A phenylalanine stands out from a helix on our target, surrounded by leucine and methionine side chains, with acidic residues nearby. The target is a DUF732 domain-containing protein from Acidimicrobiia, possibly just one domain of it, and the binder is a helical minibinder of 63 residues.

Here is the target: MIPKLRVLVTCLAAVMAATACGDDGTNDDKVTVAGKPYVEAMTTSLADHGASGIDLSVTEARCIAPKWVNILDPDQLSQASVEPSQLEPDQGLDDKAAEVALSDAEIAKLVDAFGECDVDLTRSFVRSLTEGATLTEDDETCLVDAVPDDLVRRMVSVEITKGTDASDDDPELMAELFEALGTCPGAIDLGR

And here is the starting design: MSFRELFREYGESILEILFRSFGERWFESLHRYFLEKYGDPEIVRLFEEYRERFERYYEERRR

Structure prediction before any mutation:
């Protein structure tokens, strides 16, 4: 027979451990119980596949995912029978369920989440464009300065809603990007 | 630098960056857009020349 005294010691240790759990600090994005499965799936997808061709760290994905799920609204996702695994940013956050159709204001908030999570969107976009090339810091800075932030935001807006390649069909966006890249001839003259 | 000079000197390098980052569909749209916007036969010719290199590069990436 185990003495009752051993049980009392175990209970005290459990109480002390529970008391220590509450000092985590900040939580800027509240996650409902209904939203939790969507946040977990979104975090995994962002960390594994990125968004709009932009690679994200696990830390960045953990920051962005709850913001995006709150904008999409977990109750609306559930009512539309959207499964958590269907939230794949690289495939597009399309409106397969009509009740999840995003307004321009909601799309702007989705894009704003990158900056709120310390993602330098324009620099990340430039690095994605020049993947596989070795750039000096001066050349990267030229490209970051040449590519307008608004252009990057418009391209990312299309790609997170429609899928990573969706901006291909917009010749004005592609022409603006072409012309911006042309202002940094040293950076684009790769190995000639 | 004029747009023609920009395209002649750097156009292939810029198009290669866009090819790496985006699918194939942008090329026809951009080609038509620059033809309409600039109306310059030299730009049209250079696009066509670069298309052949683009298609060869794309085929190599499939293998």
């Amino acid at each position: 027979m185990i003495p009752k005294l051993r049980v009392l010691v175990t209970c005290l240790a459990a109480v002390m451990a529970a008391t220590a759990c509450g000092d985590d600090g900040t939580n800027d994005d509240k996650v409902t119980v209904a939203g939790k499965p969507y946040v977990e799936a979104m975090t995994t997808s962002l960390a594994d596949h990125g968004a709009s061709g932009i690679d994200l760290s696990v830390t960045e994905a953990r920051c962005i995912a709850p913001k995006w799920v709150n904008i999409l609204d977990p109750d609306q996702l559930s009512q539309a029978s959207v499964e958590p695994s269907q939230l794949e940013p690289d495939q597009g956050l399309d409106d397969k369920a009509a009740e999840v159709a995003l307004s321009d204001a909601e799309i702007a908030k989705l894009v704003d989440a990158f900056g709120e999570c310390d993602v330098d969107l324009t620099r990340s976009f430039v690095r994605s464009l020049t993947e596989g090339a070795t750039l000096t810091e001066d050349d990267e800075t030229c490209l970051v300065d040449a590519v307008p932030d608004d252009l990057v935001r418009r391209m990312v807006s299309v790609e997170i809603t429609k899928g990573t390649d969706a901006s291909d069909d917009d010749p004005e966006l592609m022409a603006e990007l072409f012309e911006a890249l042309g202002t940094c001839p040293g950076a684009i003259d790769l190995g000639r | 630098m004029s747009f023609r000079e920009l395209f002649r000197e750097y156009g292939e390098s810029i198009l290669e960056i866009l090819f790496r980052s985006f699918g194939e569909r942008w090329f026809e749209s951009l080609h038509r857009y620059f033809l309409e916007k600039y109306g310059d036969p030299e730009i049209v010719r250079l696009f066509e020349e670069y298309r052949e290199r683009f298609e060869r590069y794309y085929e190599e990436r499939r293998r």

That phenylalanine is the target's Phe178, and the binder meets it with its first two helices. Every structure we discuss, and every gain, loss or lack of change, is estimated by computation rather than measured.

## Trial 1: Positions 18 and 57

We begin with L18I/Y57R, and the predicted effect is positive. In the first helix, the binder's Leu18 touches the target's Met174, Leu177 and Phe178, while isoleucine keeps only Phe178. Position 57, in the third helix, makes no lasting target contact either way. The binder's Arg25 and Trp26 pick up the target's Ser167 and Ala166, so the fit may shift a little, but the contacts don't clearly explain the gain. We carry both substitutions forward.

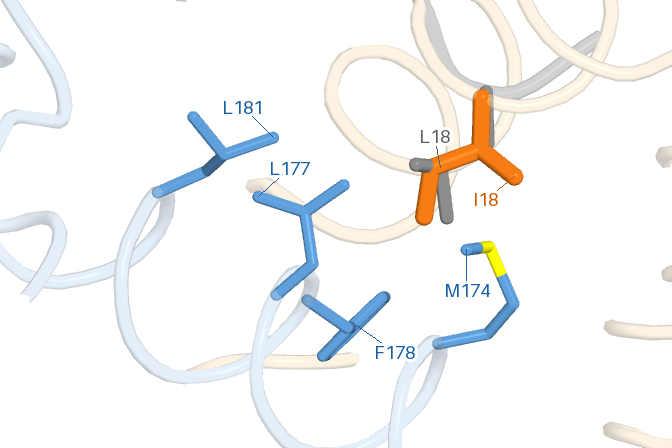
L18I beside the target's Met174, Leu177 and Phe178, with the old side chain gray, the new one orange and target residues blue. Each close-up shows one of several predicted models, with close polar atoms joined by dashes; the text counts only contacts that most of the models share.

## Trial 2: Positions 22 and 34

F22Y/F34L comes out far behind in the prediction, with no reliable placement on the target. The binder's Phe22 normally sits among the target's Phe125, Leu129, Met155, Met174 and Leu177, a greasy pocket where a tyrosine hydroxyl might lack a partner. Leucine at 34 also removes a second-helix ring from the target's Ala175 and Phe178. Either could be responsible.

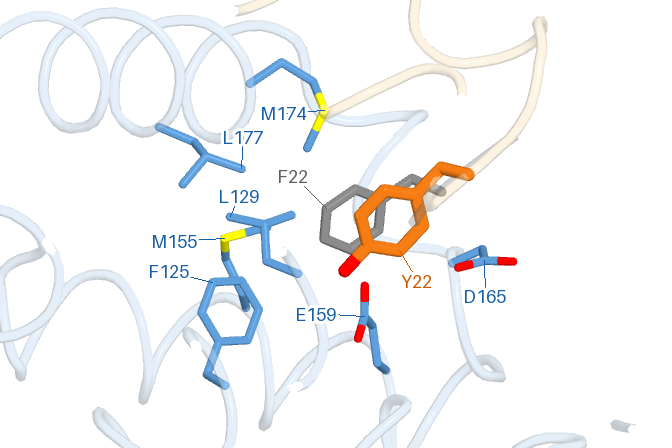
F22Y among the target's Phe125, Leu129, Met155, Met174 and Leu177.

## Trial 3: Leucines at 22 and 34

F22L/F34L is predicted to impair binding severely, and again the complex cannot be modelled with confidence. Leucine keeps both positions hydrophobic but is smaller than phenylalanine and lacks its flat face. Shape may therefore matter, though F34L could account for this result and the previous one by itself.

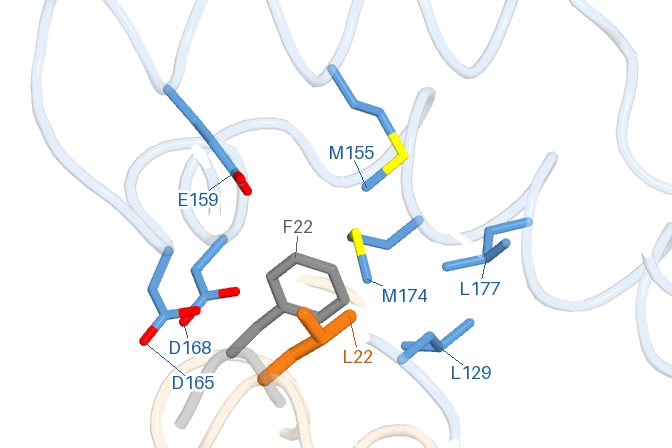
F22L with the target's Leu129, Met155, Met174 and Leu177.

## Trial 4: Positions 14 and 34

For I14Y/F34Y we see a large predicted loss, without a trustworthy bound structure. The binder's Ile14 fits against the target's Phe178, Leu181 and Ile188, where tyrosine may be too bulky. At 34 the ring survives, but brings a hydroxyl to a nonpolar contact.

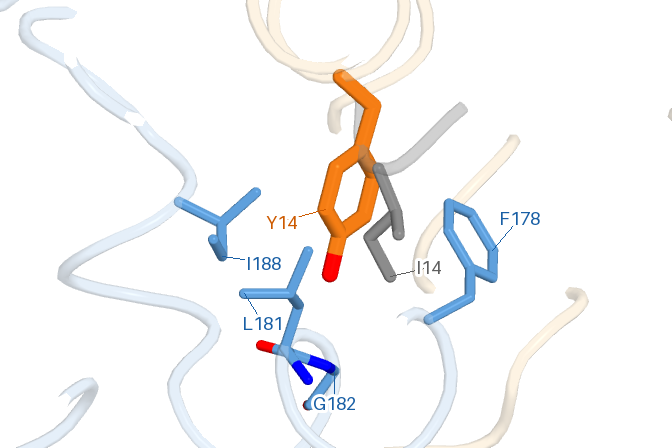
I14Y near the target's Phe178, Leu181, Gly182 and Ile188.

## Trial 5: Positions 6 and 30

L6K/L30I is predicted to be very harmful, leaving the binder's placement uncertain. Its Leu6 lies over the target's Gly182, and its Leu30 over Met174 and Ala175. Lysine adds charge to a close contact, while isoleucine branches nearer the backbone and may fit the second helix less well.

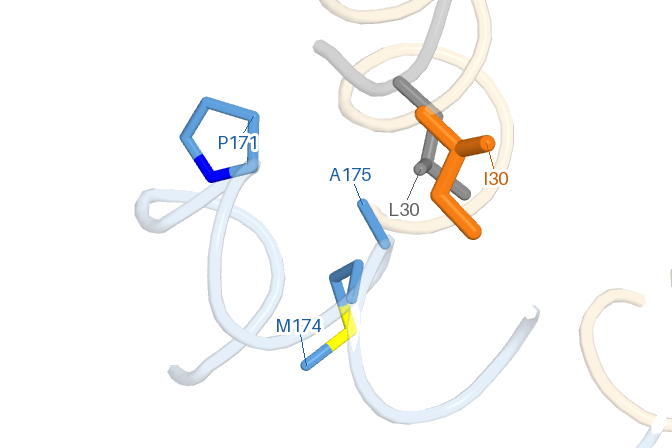
L30I beside the target's Pro171, Met174 and Ala175.

## Trial 6: Positions 10, 26 and 59

Y10R/W26S/E59P comes out ahead in the prediction. The binder's Tyr10 touches only the target's Pro185, whereas arginine also reaches Ile188 and hydrogen-bonds to the backbone of Gly182. Its long stem and polar tip plausibly suit this mixed surface.

Serine at 26 gives up tryptophan's contacts with the target's Ala166 and Ser167, keeps Met174 and adds Asp168. The binder's Arg25 forms a salt bridge with the target's Asp169, and loop position 59 has no stable target contact. We cannot divide the credit, and all three substitutions join the best design so far.

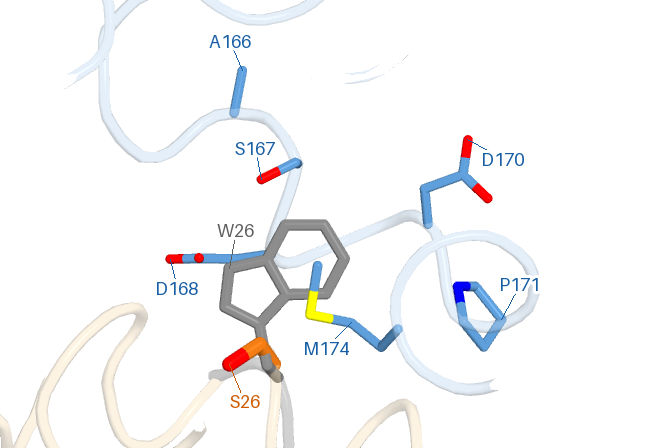
W26S near the target's Ala166, Ser167, Asp168 and Met174.

## Trial 7: Positions 14, 33 and 34

With I14D/Y33F/F34Q, the predicted effect is strongly negative, and no dependable binding arrangement emerges. Aspartate and glutamine put polar groups where the binder covers the target's Phe178, probably sacrificing hydration for little return. Phenylalanine at 33 looks milder, retaining the ring that lies along the target's Pro171, Glu172 and Ala175.

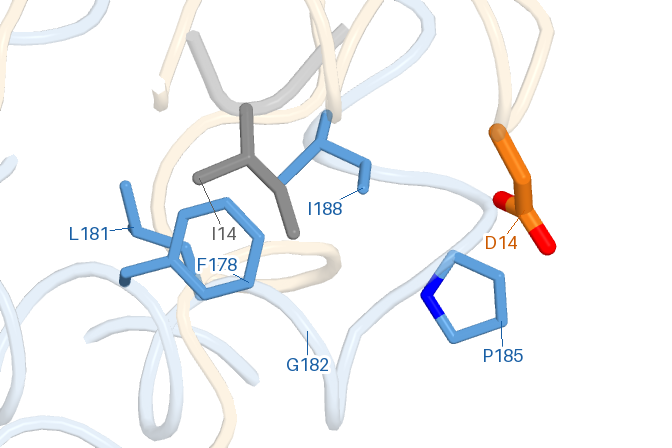
I14D laid onto the earlier design's pose, with the target's Phe178, Leu181 and Ile188.

## Trial 8: Positions 22, 29 and 33

F22L/S29R/Y33I brings a steep predicted loss, again without a convincing complex. The binder's Phe34 is intact this time, but the rings at 22 and 33 are gone. So is Ser29, whose hydrogen bond to the backbone of the target's Asp168 may be hard for a long arginine to reproduce.

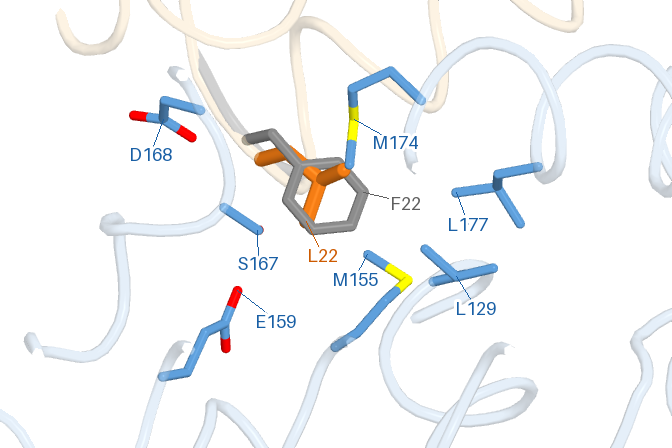
F22L laid onto the earlier design's pose, with the target's Leu129, Met155, Met174 and Leu177.

## Trial 9: Positions 17, 20 and 33

I17V/R20H/Y33M falls far behind in the prediction. In the binder's first helix, the shorter Val17 keeps the target's Leu129 but trades Ile188 for Leu190. His20 also touches Leu190, losing arginine's hydrogen bond to the Leu129 backbone. Met33 keeps only the target's Pro171, and the binder's Phe34 loses Ala175. The grip seems to loosen along both helices.

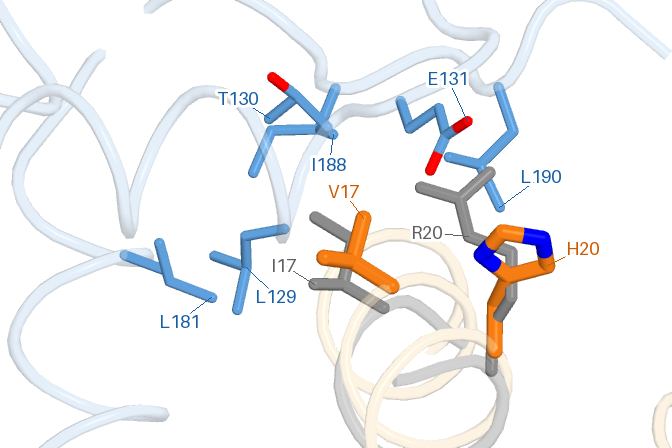
I17V and R20H near the target's Leu129, Glu131, Ile188 and Leu190.

## Trial 10: Positions 20, 25 and 29

R20F/R25N/S29H is predicted to impair binding sharply. The binder's Phe20 merely grazes the target's Glu131 and cannot make arginine's hydrogen bond. Asn25 loses the salt bridge to the target's Asp169, and His29 swaps the hydrogen bond to the Asp168 backbone for contacts with Asp169 and Pro171. Removing positive charge beside an acidic surface is a likely contributor.

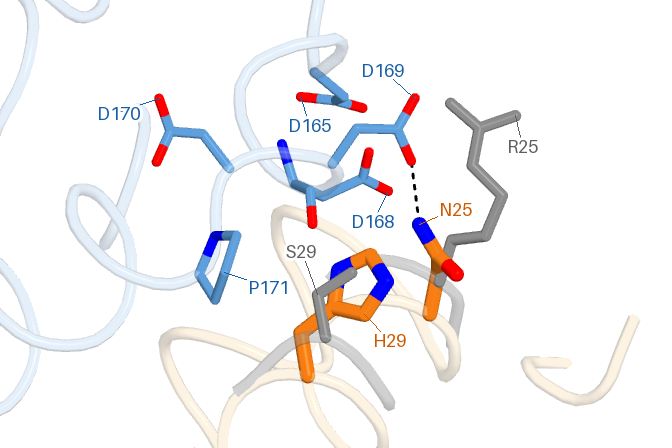
S29H and R25N beside the target's Asp168, Asp169 and Pro171.

## Trial 11: Positions 18 and 34

The predicted effect of I18A/F34L is heavily negative, and the model finds no settled fit. Both binder positions touch the target's Phe178, so shrinking them together probably leaves that ring poorly enclosed.

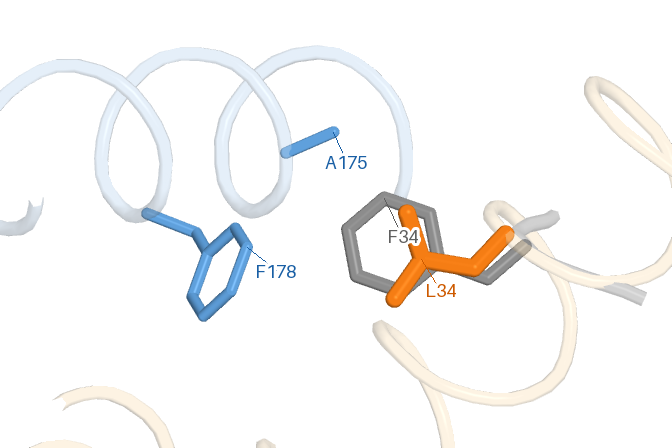
F34L with the target's Ala175 and Phe178.

## Trial 12: Positions 10 and 16

R10K/E16N gives a predicted loss. Lysine at the binder's position 10 keeps the charge and the contact with the target's Ile188, but loses Pro185 and the hydrogen bond to Gly182. Asn16 exchanges glutamate's salt bridge with the target's Arg192 for a hydrogen bond to the Gly191 backbone. Arginine's broader tip may matter, but so may the missing salt bridge.

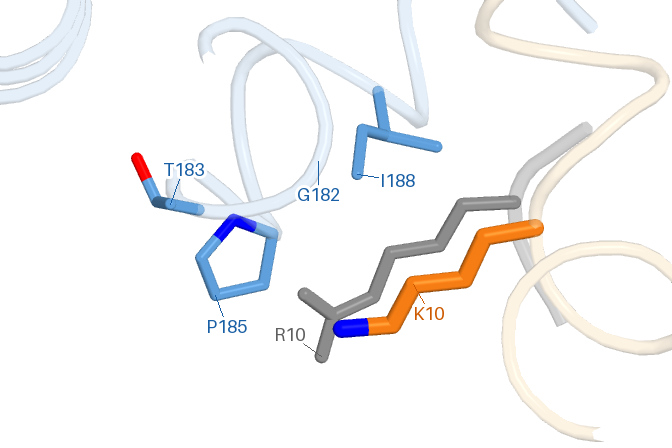
R10K near the target's Gly182, Pro185 and Ile188.

## Trial 13: Positions 13 and 44

S13A/V44E is predicted to be helpful. The binder's Ser13 touches the target's Ile188, and alanine keeps that contact while adding Arg192. A methyl group plausibly suits this nonpolar neighbor, and alanine favors helices. Position 44, in the third helix, stays clear of the target, though glutamate could still contribute. The salt bridge from the binder's Arg25 moves from the target's Asp169 to Asp168. We keep both substitutions.

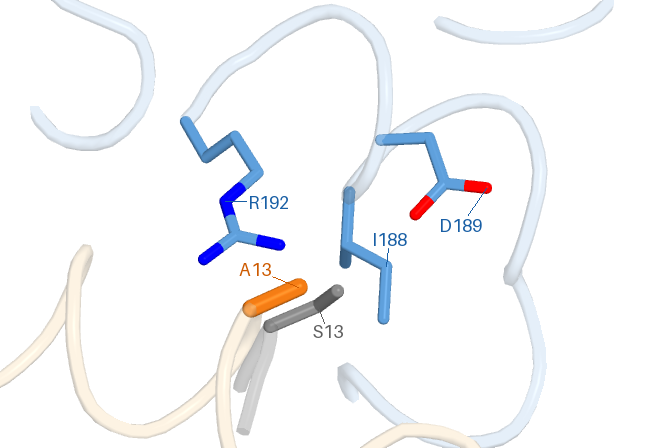
S13A beside the target's Ile188, Asp189 and Arg192.

## Trial 14: Positions 15, 34 and 61

L15A/F34L/R61L is predicted to be decidedly harmful. Unlike leucine, the binder's Ala15 hardly reaches the target's Phe178. Leu34 keeps Phe178 but loses Ala175, and loop position 61 gives up a faint contact with Asp165. The binder's Leu6 also leaves Phe178, and its Glu12 loses a salt bridge with the target's Arg192, suggesting that the first helix shifts.

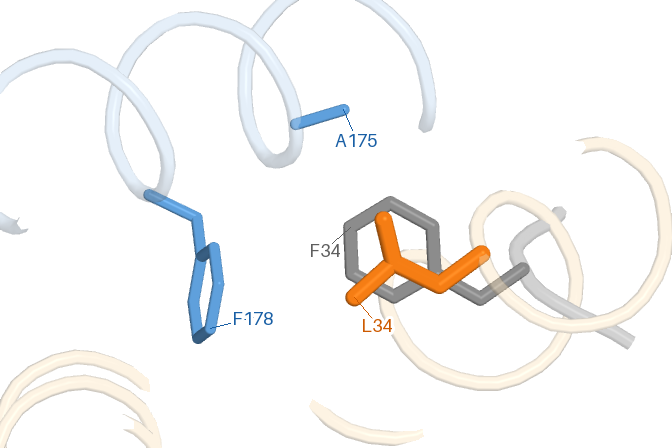
F34L against the target's Ala175 and Phe178.

## Trial 15: Positions 15 and 51

L15A/R51L comes out behind in the prediction. Again the binder's Ala15 only brushes the target's Phe178, and the same Leu6 and Glu12 contacts disappear. Position 51, in the third helix, makes no lasting target contact, so trimming Leu15 is the likelier cause. The larger loss in the previous trial hints at an added cost from F34L, although the other substitutions differ too.

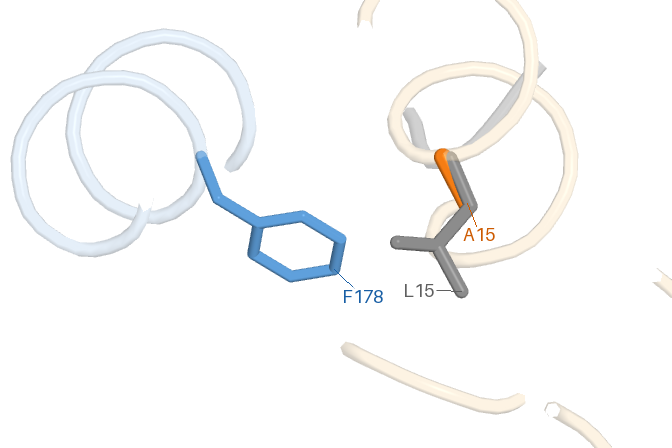
L15A next to the target's Phe178.

## What the target asks of a binder

Our best design comes from trial 13 and carries Y10R/S13A/L18I/W26S/V44E/Y57R/E59P. It is far ahead of the start in the prediction, with a confidently modelled interface.

Its sequence is: MSFRELFRERGEAILEIIFRSFGERSFESLHRYFLEKYGDPEIERLFEEYRERFERRYPERRR

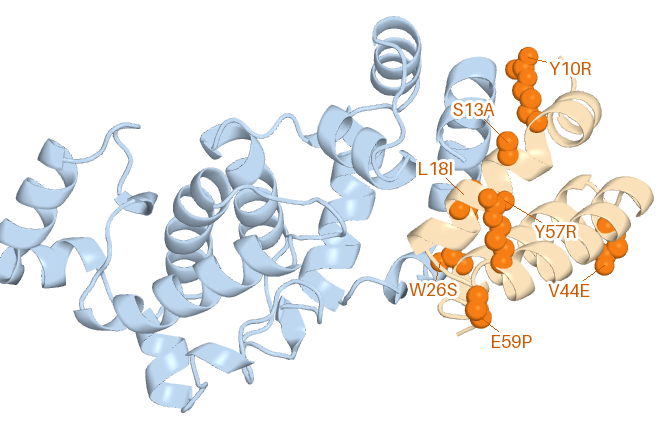
The whole final complex, with the target pale blue, the binder pale orange and side chains that differ from the start as orange spheres.

The predictions favor a full hydrophobic collar around the target's Phe178, supplied by the binder's Phe3, Leu6, Phe7, Ile14, Leu15, Ile18 and Phe34. They also favor Phe22 in the pocket by the target's Phe125 and Met155, Ile17 between Leu129 and Ile188, Leu30 over Met174 and Ala175, and Tyr33 along Pro171. Small side chains serve at binder positions 13, 26 and 29.

Around the edge, they favor well-placed charges: the binder's Arg10 and Arg20 reaching backbone oxygens, Arg20 and Arg25 pairing with the target's Glu131 and Asp168, and Glu12 and Glu16 pairing with Arg192.

Since substitutions always come in groups, each preference is an inference. With that caution, the predictions argue against shrinking the collar, putting polar groups into it, replacing the rings at 22, 33 and 34, or removing the charged partners at the edge.